A site that mixes exposed hydrophobic side chains with carboxylates poses a double problem: a binder has to cover the greasy patches without stranding a charge away from water. The target here, prophage PssSM-02, offers such a surface across several strands, their loops and a short helix. The binder is a helical minibinder of 77 residues. All structures and binding effects that follow come from computation, and none has been measured at the bench.

Target sequence: MSTYPYIATITVSTENFGGDVEATENPGIRVGLEAVTETLKKVHFVNTLAAPDGATHICVTLDNGLSYYGPIVNGHAELEGGWIAFECDMLTPQELGL

Starting binder: SFQELQVRIIRNNAMNLFILIELGNTKRTRRALRRFEEYVEYLARAIKKHGASEEILRAFQEILEKQQEIYEKIAQQ

The two are predicted to dock like this:
């Protein structure tokens, strides 16, 4: 991913919806969102994200109001940026022509 | 609040389902429906466990009405 067309709030949390949840919000993050498959998304972000210990889930809320949520599969982070792969069945803005 | 985020996630998943139904992608629709049902169930459990504001309860009732509408649209396919 070489472009970051969206501003998002990225929320990283320790639990699925139904349990006791610790969550960390990261507002104002420059992101790109990629559909790796119909069920797997990858969010690319600049800079770093804060997350609770033992994070298992991610929600990417774009400034256009769309929210992409699911369990984290994998990730990679450095000081200049990184990415998180997560399960999500939603159509991306690119798939919607946005 | 976290329940407000849960509501937003479920609303977005409902919108996605309506689009998938219109596109006629039956396999993707059924997979997305299972995820949507899971999220509705989890919000219901969170409300039961922690209580909820009147705003959240109204949103949840609206979500259940959307869920019924989704089932009806799928049945028409």
């Amino acid at each position: 991913m070489s472009t970051y067309p969206y501003i998002a709030t990225i929320t990283v949390s320790t639990e699925n919806f139904g349990g006791d949840v610790e969550a960390t919000e990261n507002p104002g993050i420059r992101v790109g969102l990629e559909a790796v498959t119909e069920t797997l998304k990858k969010v690319h972000f600049v800079n770093t994200l804060a997350a609770p210990d033992g994070a298992t889930h991610i929600c990417v809320t774009l400034d256009n109001g769309l929210s992409y949520y699911g369990p984290i599969v994998n990730g990679h982070a450095e000081l200049e940026g990184g990415w998180i792969a997560f399960e999500c069945d939603m159509l991306t803005p690119q798939e919607l022509g946005l | 609040s976290f329940q407000e985020l849960q509501v937003r996630i479920i609303r977005n998943n409902a919108m996605n389902l309506f689009i998938l139904i219109e596109l006629g992608n039956t396999k993707r629709t059924r997979r997305a429906l299972r995820r949507f049902e899971e999220y509705v169930e989890y919000l219901a459990r969170a409300i039961k466990k922690h209580g909820a504001s009147e705003e959240i309860l109204r949103a949840f009732q609206e979500i259940l009405e959307k869920q019924q509408e989704i089932y009806e649209k799928i049945a028409q396919q």

At the outset, the binder's first helix runs from the target's F17 and C59 toward M90 and L91, while its second helix presents arginines to the target's E38, E87, D89 and E95. Each design mutates the binder and is compared with the running best, initially this starting sequence.

The first design pairs R35->K with Y39->H, both in the second helix, and is predicted to bind worse. R35 forms salt bridges with the target's E87 and D89, whereas lysine finds no lasting partner. Histidine keeps the tyrosine's contact with target Y69 but loses F17. Retaining a positive charge at position 35 does not, in this case, retain its interactions.

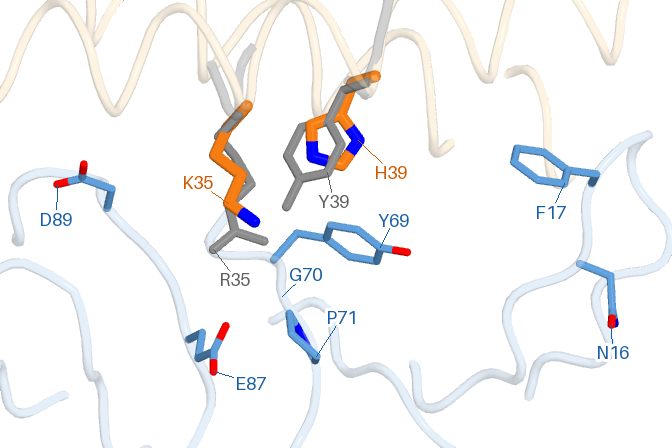
Y39->H and R35->K near target F17, Y69, E87 and D89, with old side chains in gray, new ones in orange and target residues in blue. Throughout, dashed lines are the polar contacts of just the one model drawn; the discussion ignores those that don't recur across predictions.

With L5->T and Y39->H, computed binding goes down sharply. L5, in the first helix, rests against the target's T11 and C59, and the shorter, more polar threonine only grazes C59. H39 again holds target Y69 without F17. Nonpolar contact thins at both positions, so neither can take the blame alone.

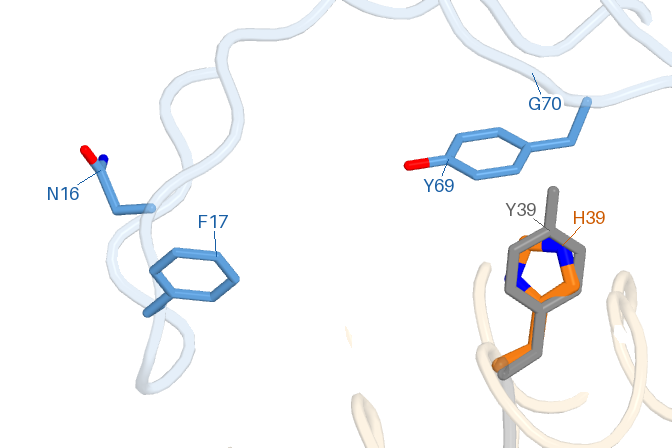
Y39->H beside target F17 and Y69.

Combining N13->L with R35->E is predicted to be very harmful. Leucine in the first helix meets the target's M90 just as asparagine does. Glutamate, however, replaces the bridges to target E87 and D89 with a negative charge close to D89, making repulsion the likelier cause.

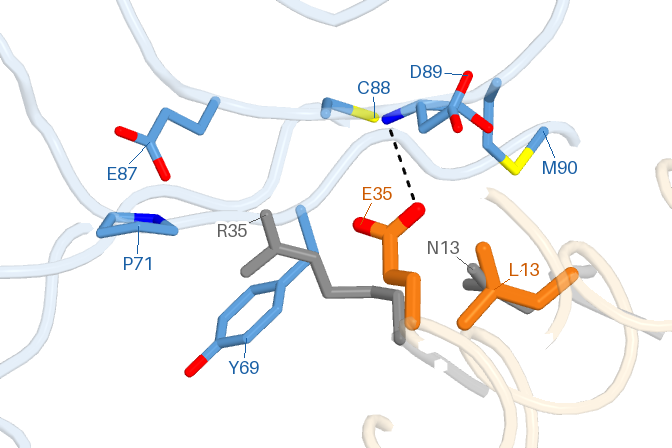
R35->E and N13->L near target E87, D89 and M90.

R31->K together with R35->Y is predicted to bind far worse. R31, a turn along the helix from R35, bridges the target's E38 and D89 and touches T39, but lysine merely brushes T39. Y35 lies against target D89 with no charge to offer it. Arginine's long reach and broad, hydrogen-bonding guanidinium group probably suit these scattered carboxylates better.

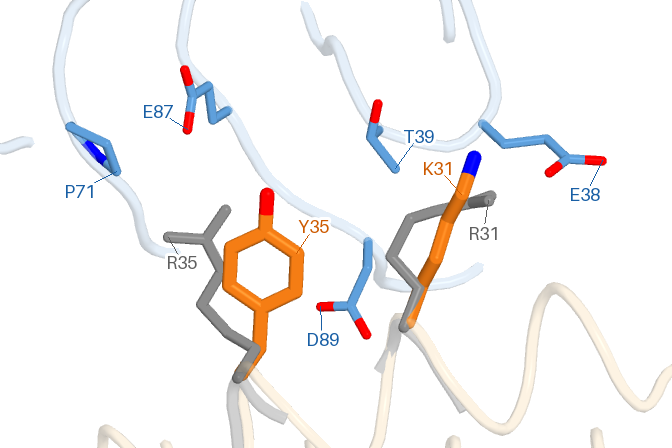
R35->Y and R31->K among target E38, T39, E87 and D89.

A46->M and K49->H, late in the second helix, are predicted to be beneficial. Methionine gives up alanine's faint contact with the target's F17, and histidine trades a salt bridge to D20 for a light touch on G18. The binder's F2, Q6 and I9 also leave target F17. These losses do not explain the gain, but both mutations enter the running best.

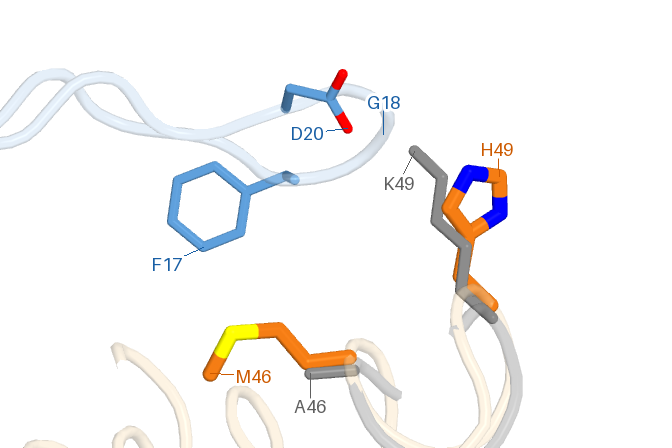
K49->H and A46->M near target F17, G18 and D20.

When I19->L is joined by Y39->M, computed binding falls steeply. I19, in the first helix, nestles against the target's L91 and L96, which leucine scarcely reaches despite having the same atoms. Methionine likewise keeps little of the aromatic ring's contact with target Y69. Shape seems to matter here as well as hydrophobicity.

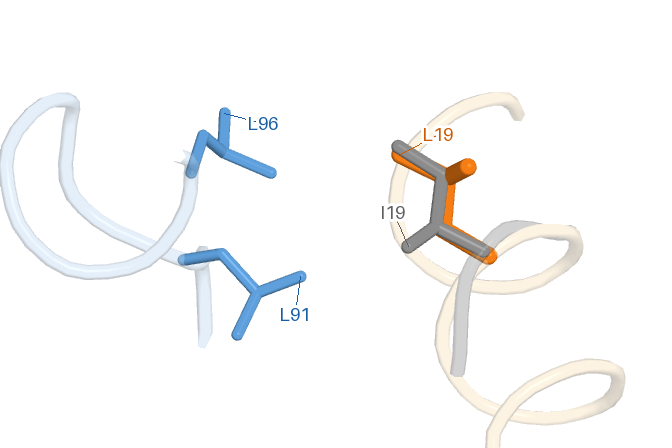
I19->L beside target L91 and L96.

The design with L5->A and Y39->H is predicted to be strongly deleterious. Alanine's methyl group makes no stable contact with the target's T11 or C59, while H39 still meets Y69. The lost leucine contacts offer one explanation, though every design containing H39 so far has also declined.

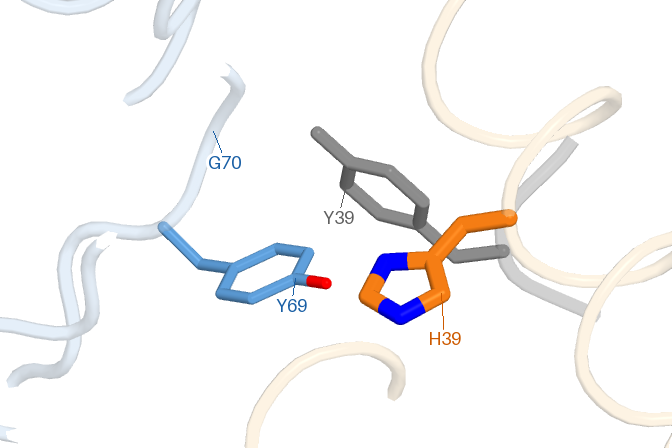
Y39->H next to target Y69 and G70.

N16->W with R35->K is predicted to bind much worse. The binder's N16, in the first helix, hydrogen-bonds to the backbone of target D89 and L91 and touches M90, and R35 anchors the neighboring acids. The mutant cannot be placed on the target with confidence, so its contacts are unknown. A bulky indole may fit poorly where a small amide meets the backbone.

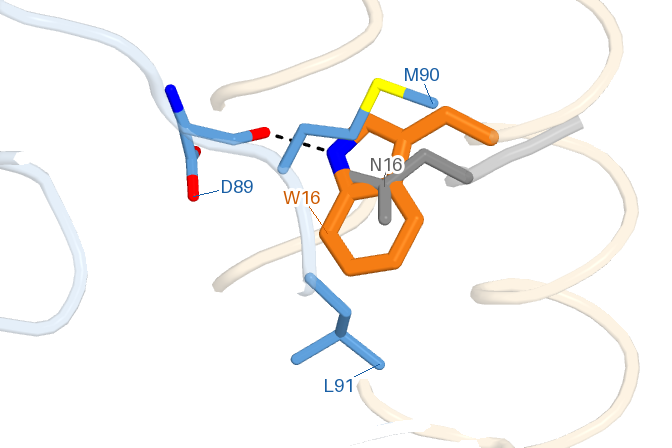
N16->W near target D89, M90 and L91.

For I10->L and L23->R, both in the first helix, computed binding goes up. Position 10 has no consistent target contact with either side chain. L23 only skims the target's L91, whereas arginine reaches the backbone of E95 and donates a hydrogen bond. That bond is a plausible source of the gain, although it is not tested alone, and both mutations are carried forward.

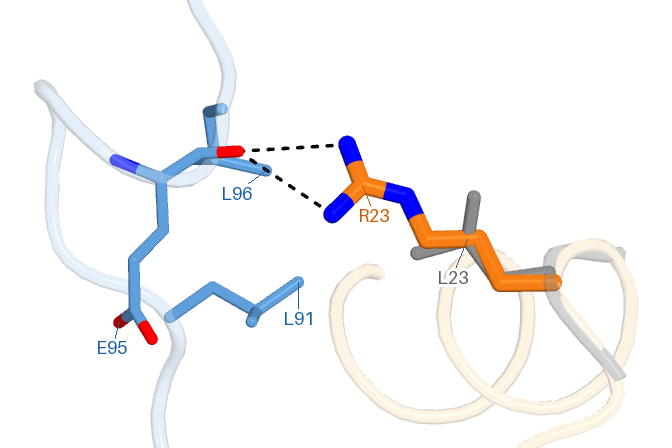
L23->R near target L91, E95 and L96.

Introducing L5->F and R23->A is predicted to be highly harmful. Phenylalanine keeps the target's C59 but exchanges T11 for Y69, and the binder's I9 loses C59, perhaps crowded by the ring. Alanine removes the new hydrogen bond to target E95. The result fits a useful role for R23 without proving one.

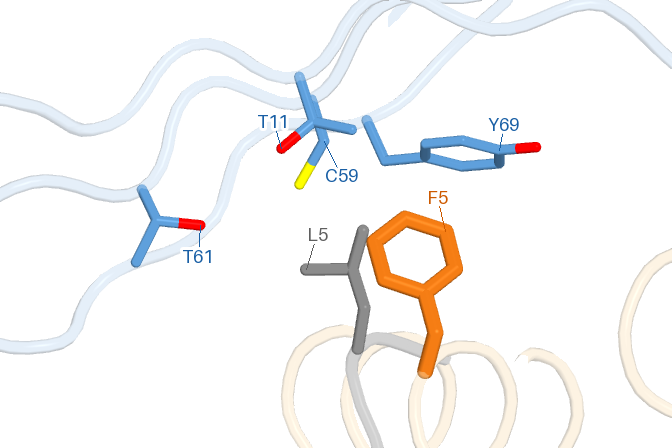
L5->F among target T11, C59, T61 and Y69.

L5->E plus R31->K is predicted to bind worse. Glutamate still touches the target's C59 but leaves T11, and it brings a charge to a spot leucine had covered. K31 loses the salt bridge to target E38 and makes only glancing contact with T39 and D89, again failing to reproduce arginine's interactions.

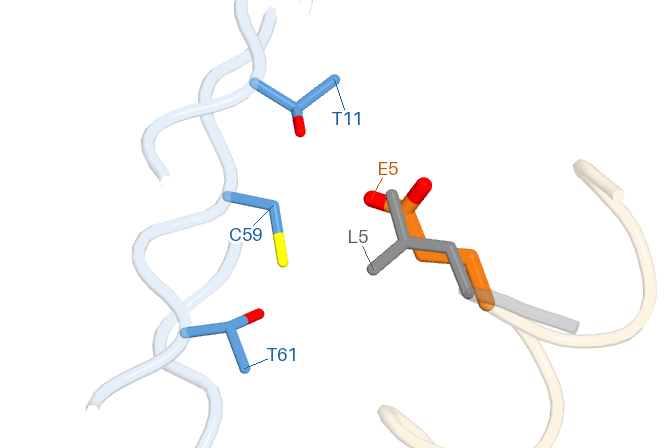
L5->E near target T11, C59 and T61.

M15->F in the first helix and R45->H in the second are predicted to be neutral. M15 hardly meets the target's L66, and phenylalanine makes no persistent contact. Histidine loosens R45's contact with target F17. Both positions appear peripheral, and the running best is unchanged.

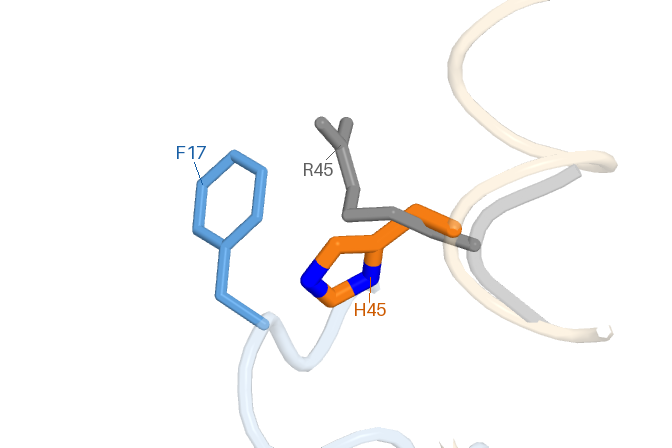
R45->H beside target F17.

The first-helix pair R8->H and N16->Q is predicted to be helpful. Where R8 leans on the target's S67, histidine hydrogen-bonds to the backbone of G65. Glutamine, one methylene longer than asparagine, gives up the bond to target D89 but keeps the backbone bond to L91 and lies against both M90 and L91. Either may supply the improvement, and both join the running best.

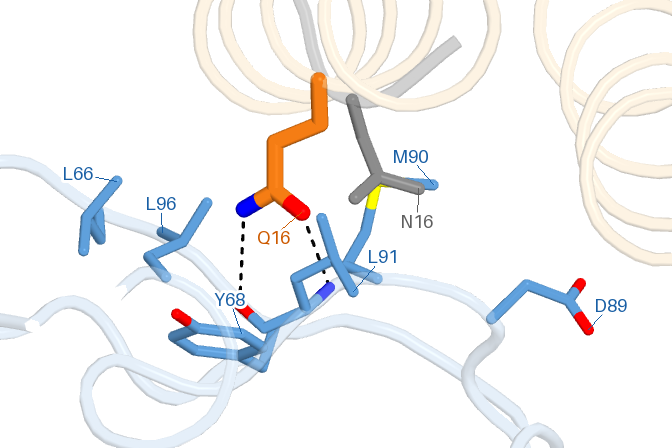
N16->Q near target D89, M90, L91 and L96.

With N25->D in the loop between the helices and Y42->K in the second helix, computed binding goes down. Aspartate puts a negative charge near the target's E38, which asparagine only brushes. Y42 by now touches and hydrogen-bonds to target E15, but lysine lies against F17 instead of pairing with that acid. A nearby opposite charge does not guarantee a salt bridge.

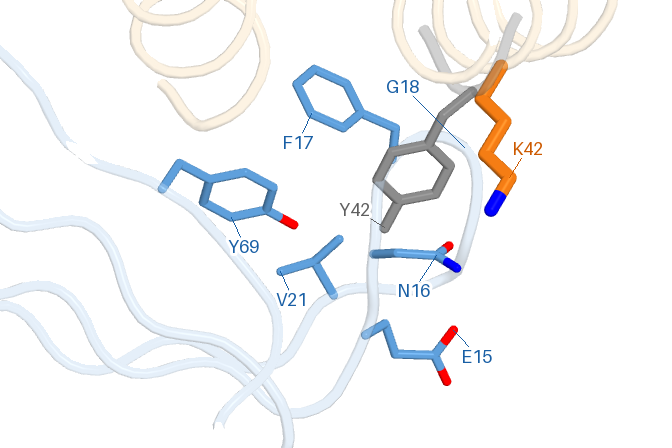
Y42->K near target E15, F17 and V21.

L5->T alongside Y42->F is predicted to be harmless, with no clear gain, so the running best stays. Threonine again only grazes the target's C59. Phenylalanine, lacking the hydroxyl, leaves E15 for the nonpolar V21, while the binder's H49 gains a hydrogen bond to the backbone of target G18. These contacts may offset the loss. Since L5->T earlier accompanied a large predicted drop, its effect may depend on context, or Y39->H may have carried that cost.

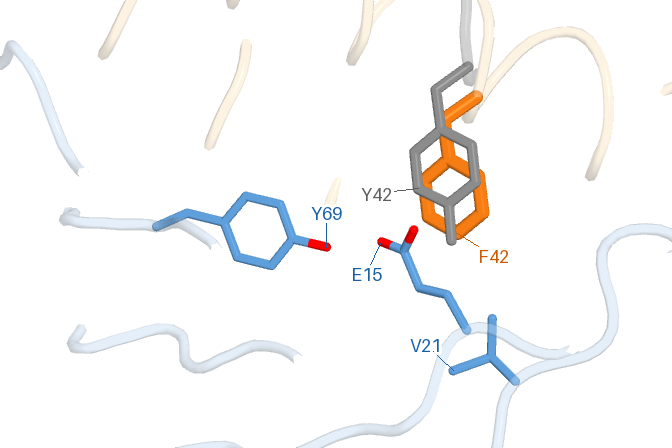
Y42->F near target E15, V21 and Y69.

F2->Y and N13->W together are predicted to bind far worse. F2, at the start of the first helix, now covers the target's E15, V21 and A23, and tyrosine keeps only V21 and A23. Tryptophan adds target Y69 to its M90 contact, but the bridge from binder R35 to D89 and the bond from binder Y42 to E15 disappear. The added bulk may disturb how the helices sit.

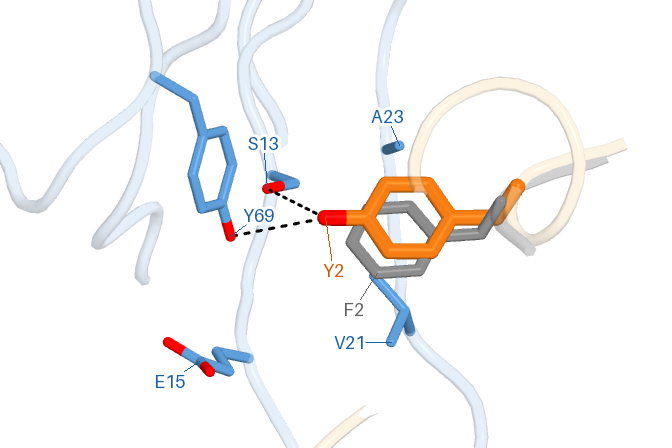
F2->Y near target E15, V21 and A23.

Pairing F2->M with Q16->R is predicted to be severely deleterious. Methionine holds the target's V21 and A23 but not E15. Arginine gains a salt bridge and a backbone hydrogen bond at target D89, yet loses the backbone bond to L91, and the binder's I19 parts from target L96. Another bridge to an acid already served by R31 and R35 may be poor compensation.

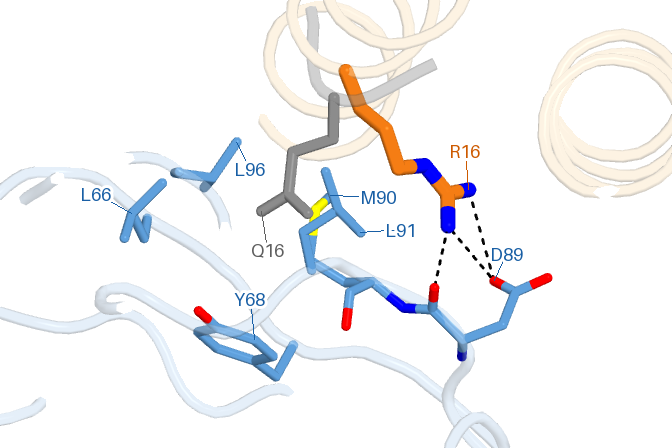
Q16->R near target D89, M90, L91 and L96.

With F2->G and N13->P, computed binding drops greatly. Glycine has no side chain to cover the target's E15, V21 and A23, and proline makes only slight contact with S67 and M90. The binder shifts, its L5 leaving target T11 and C59 and its H8 losing G65. Proline lacks the backbone NH that a helix needs, so a distorted first helix is a reasonable suspect.

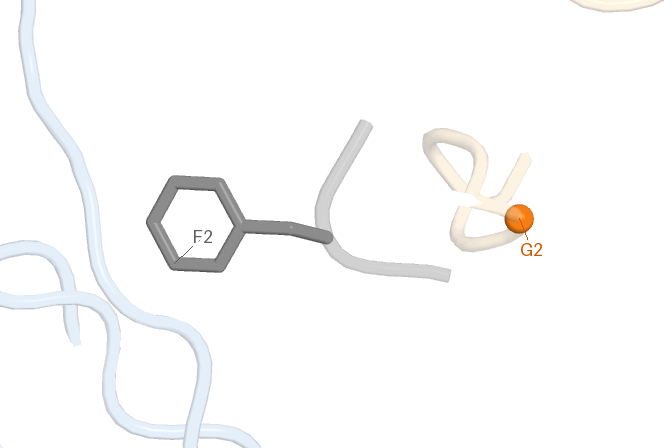
F2->G, with the old binder laid onto the new pose and no target residue close enough to draw.

The best design overall carries R8->H, I10->L, N16->Q, L23->R, A46->M and K49->H. It is predicted to bind far better than the start, with a confidently modelled interface.

Final binder: SFQELQVHILRNNAMQLFILIERGNTKRTRRALRRFEEYVEYLARMIKHHGASEEILRAFQEILEKQQEIYEKIAQQ

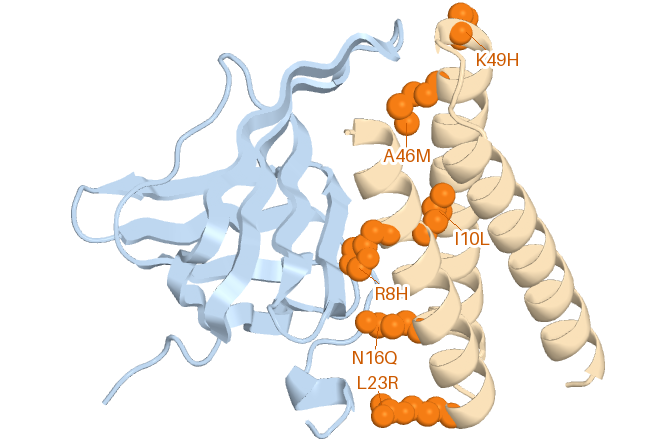
The final complex, with the target in pale blue, the binder in pale orange and side chains that differ from the start as orange spheres.

Because mutations come in pairs, the lessons for single positions remain inferences. The predictions favor well-fitted hydrophobic and aromatic side chains on the binder: F2 over the target's V21 and A23, I9 against C59 and Y69, I19 and L20 at L96 and L91, and Y39 against Y69. Leucine is the safest choice at binder position 5, although threonine passes in one setting, and position 42 accommodates tyrosine or phenylalanine. Between these patches, the predictions favor polar groups that reach the target's backbone, with binder H8, N12, Q16 and R23 bonding to target G65, S67, L91 and E95 respectively. The target's acids E38, E87, D89 and E95 are best met by the binder's arginines at 28, 31 and 35.

The predictions argue against lysine in place of R31 or R35, acids at binder positions 25 or 35, replacing F2 or Y39, tryptophan or proline at 13, and tryptophan or arginine at 16. Binder positions 15 and 45 appear to leave more freedom.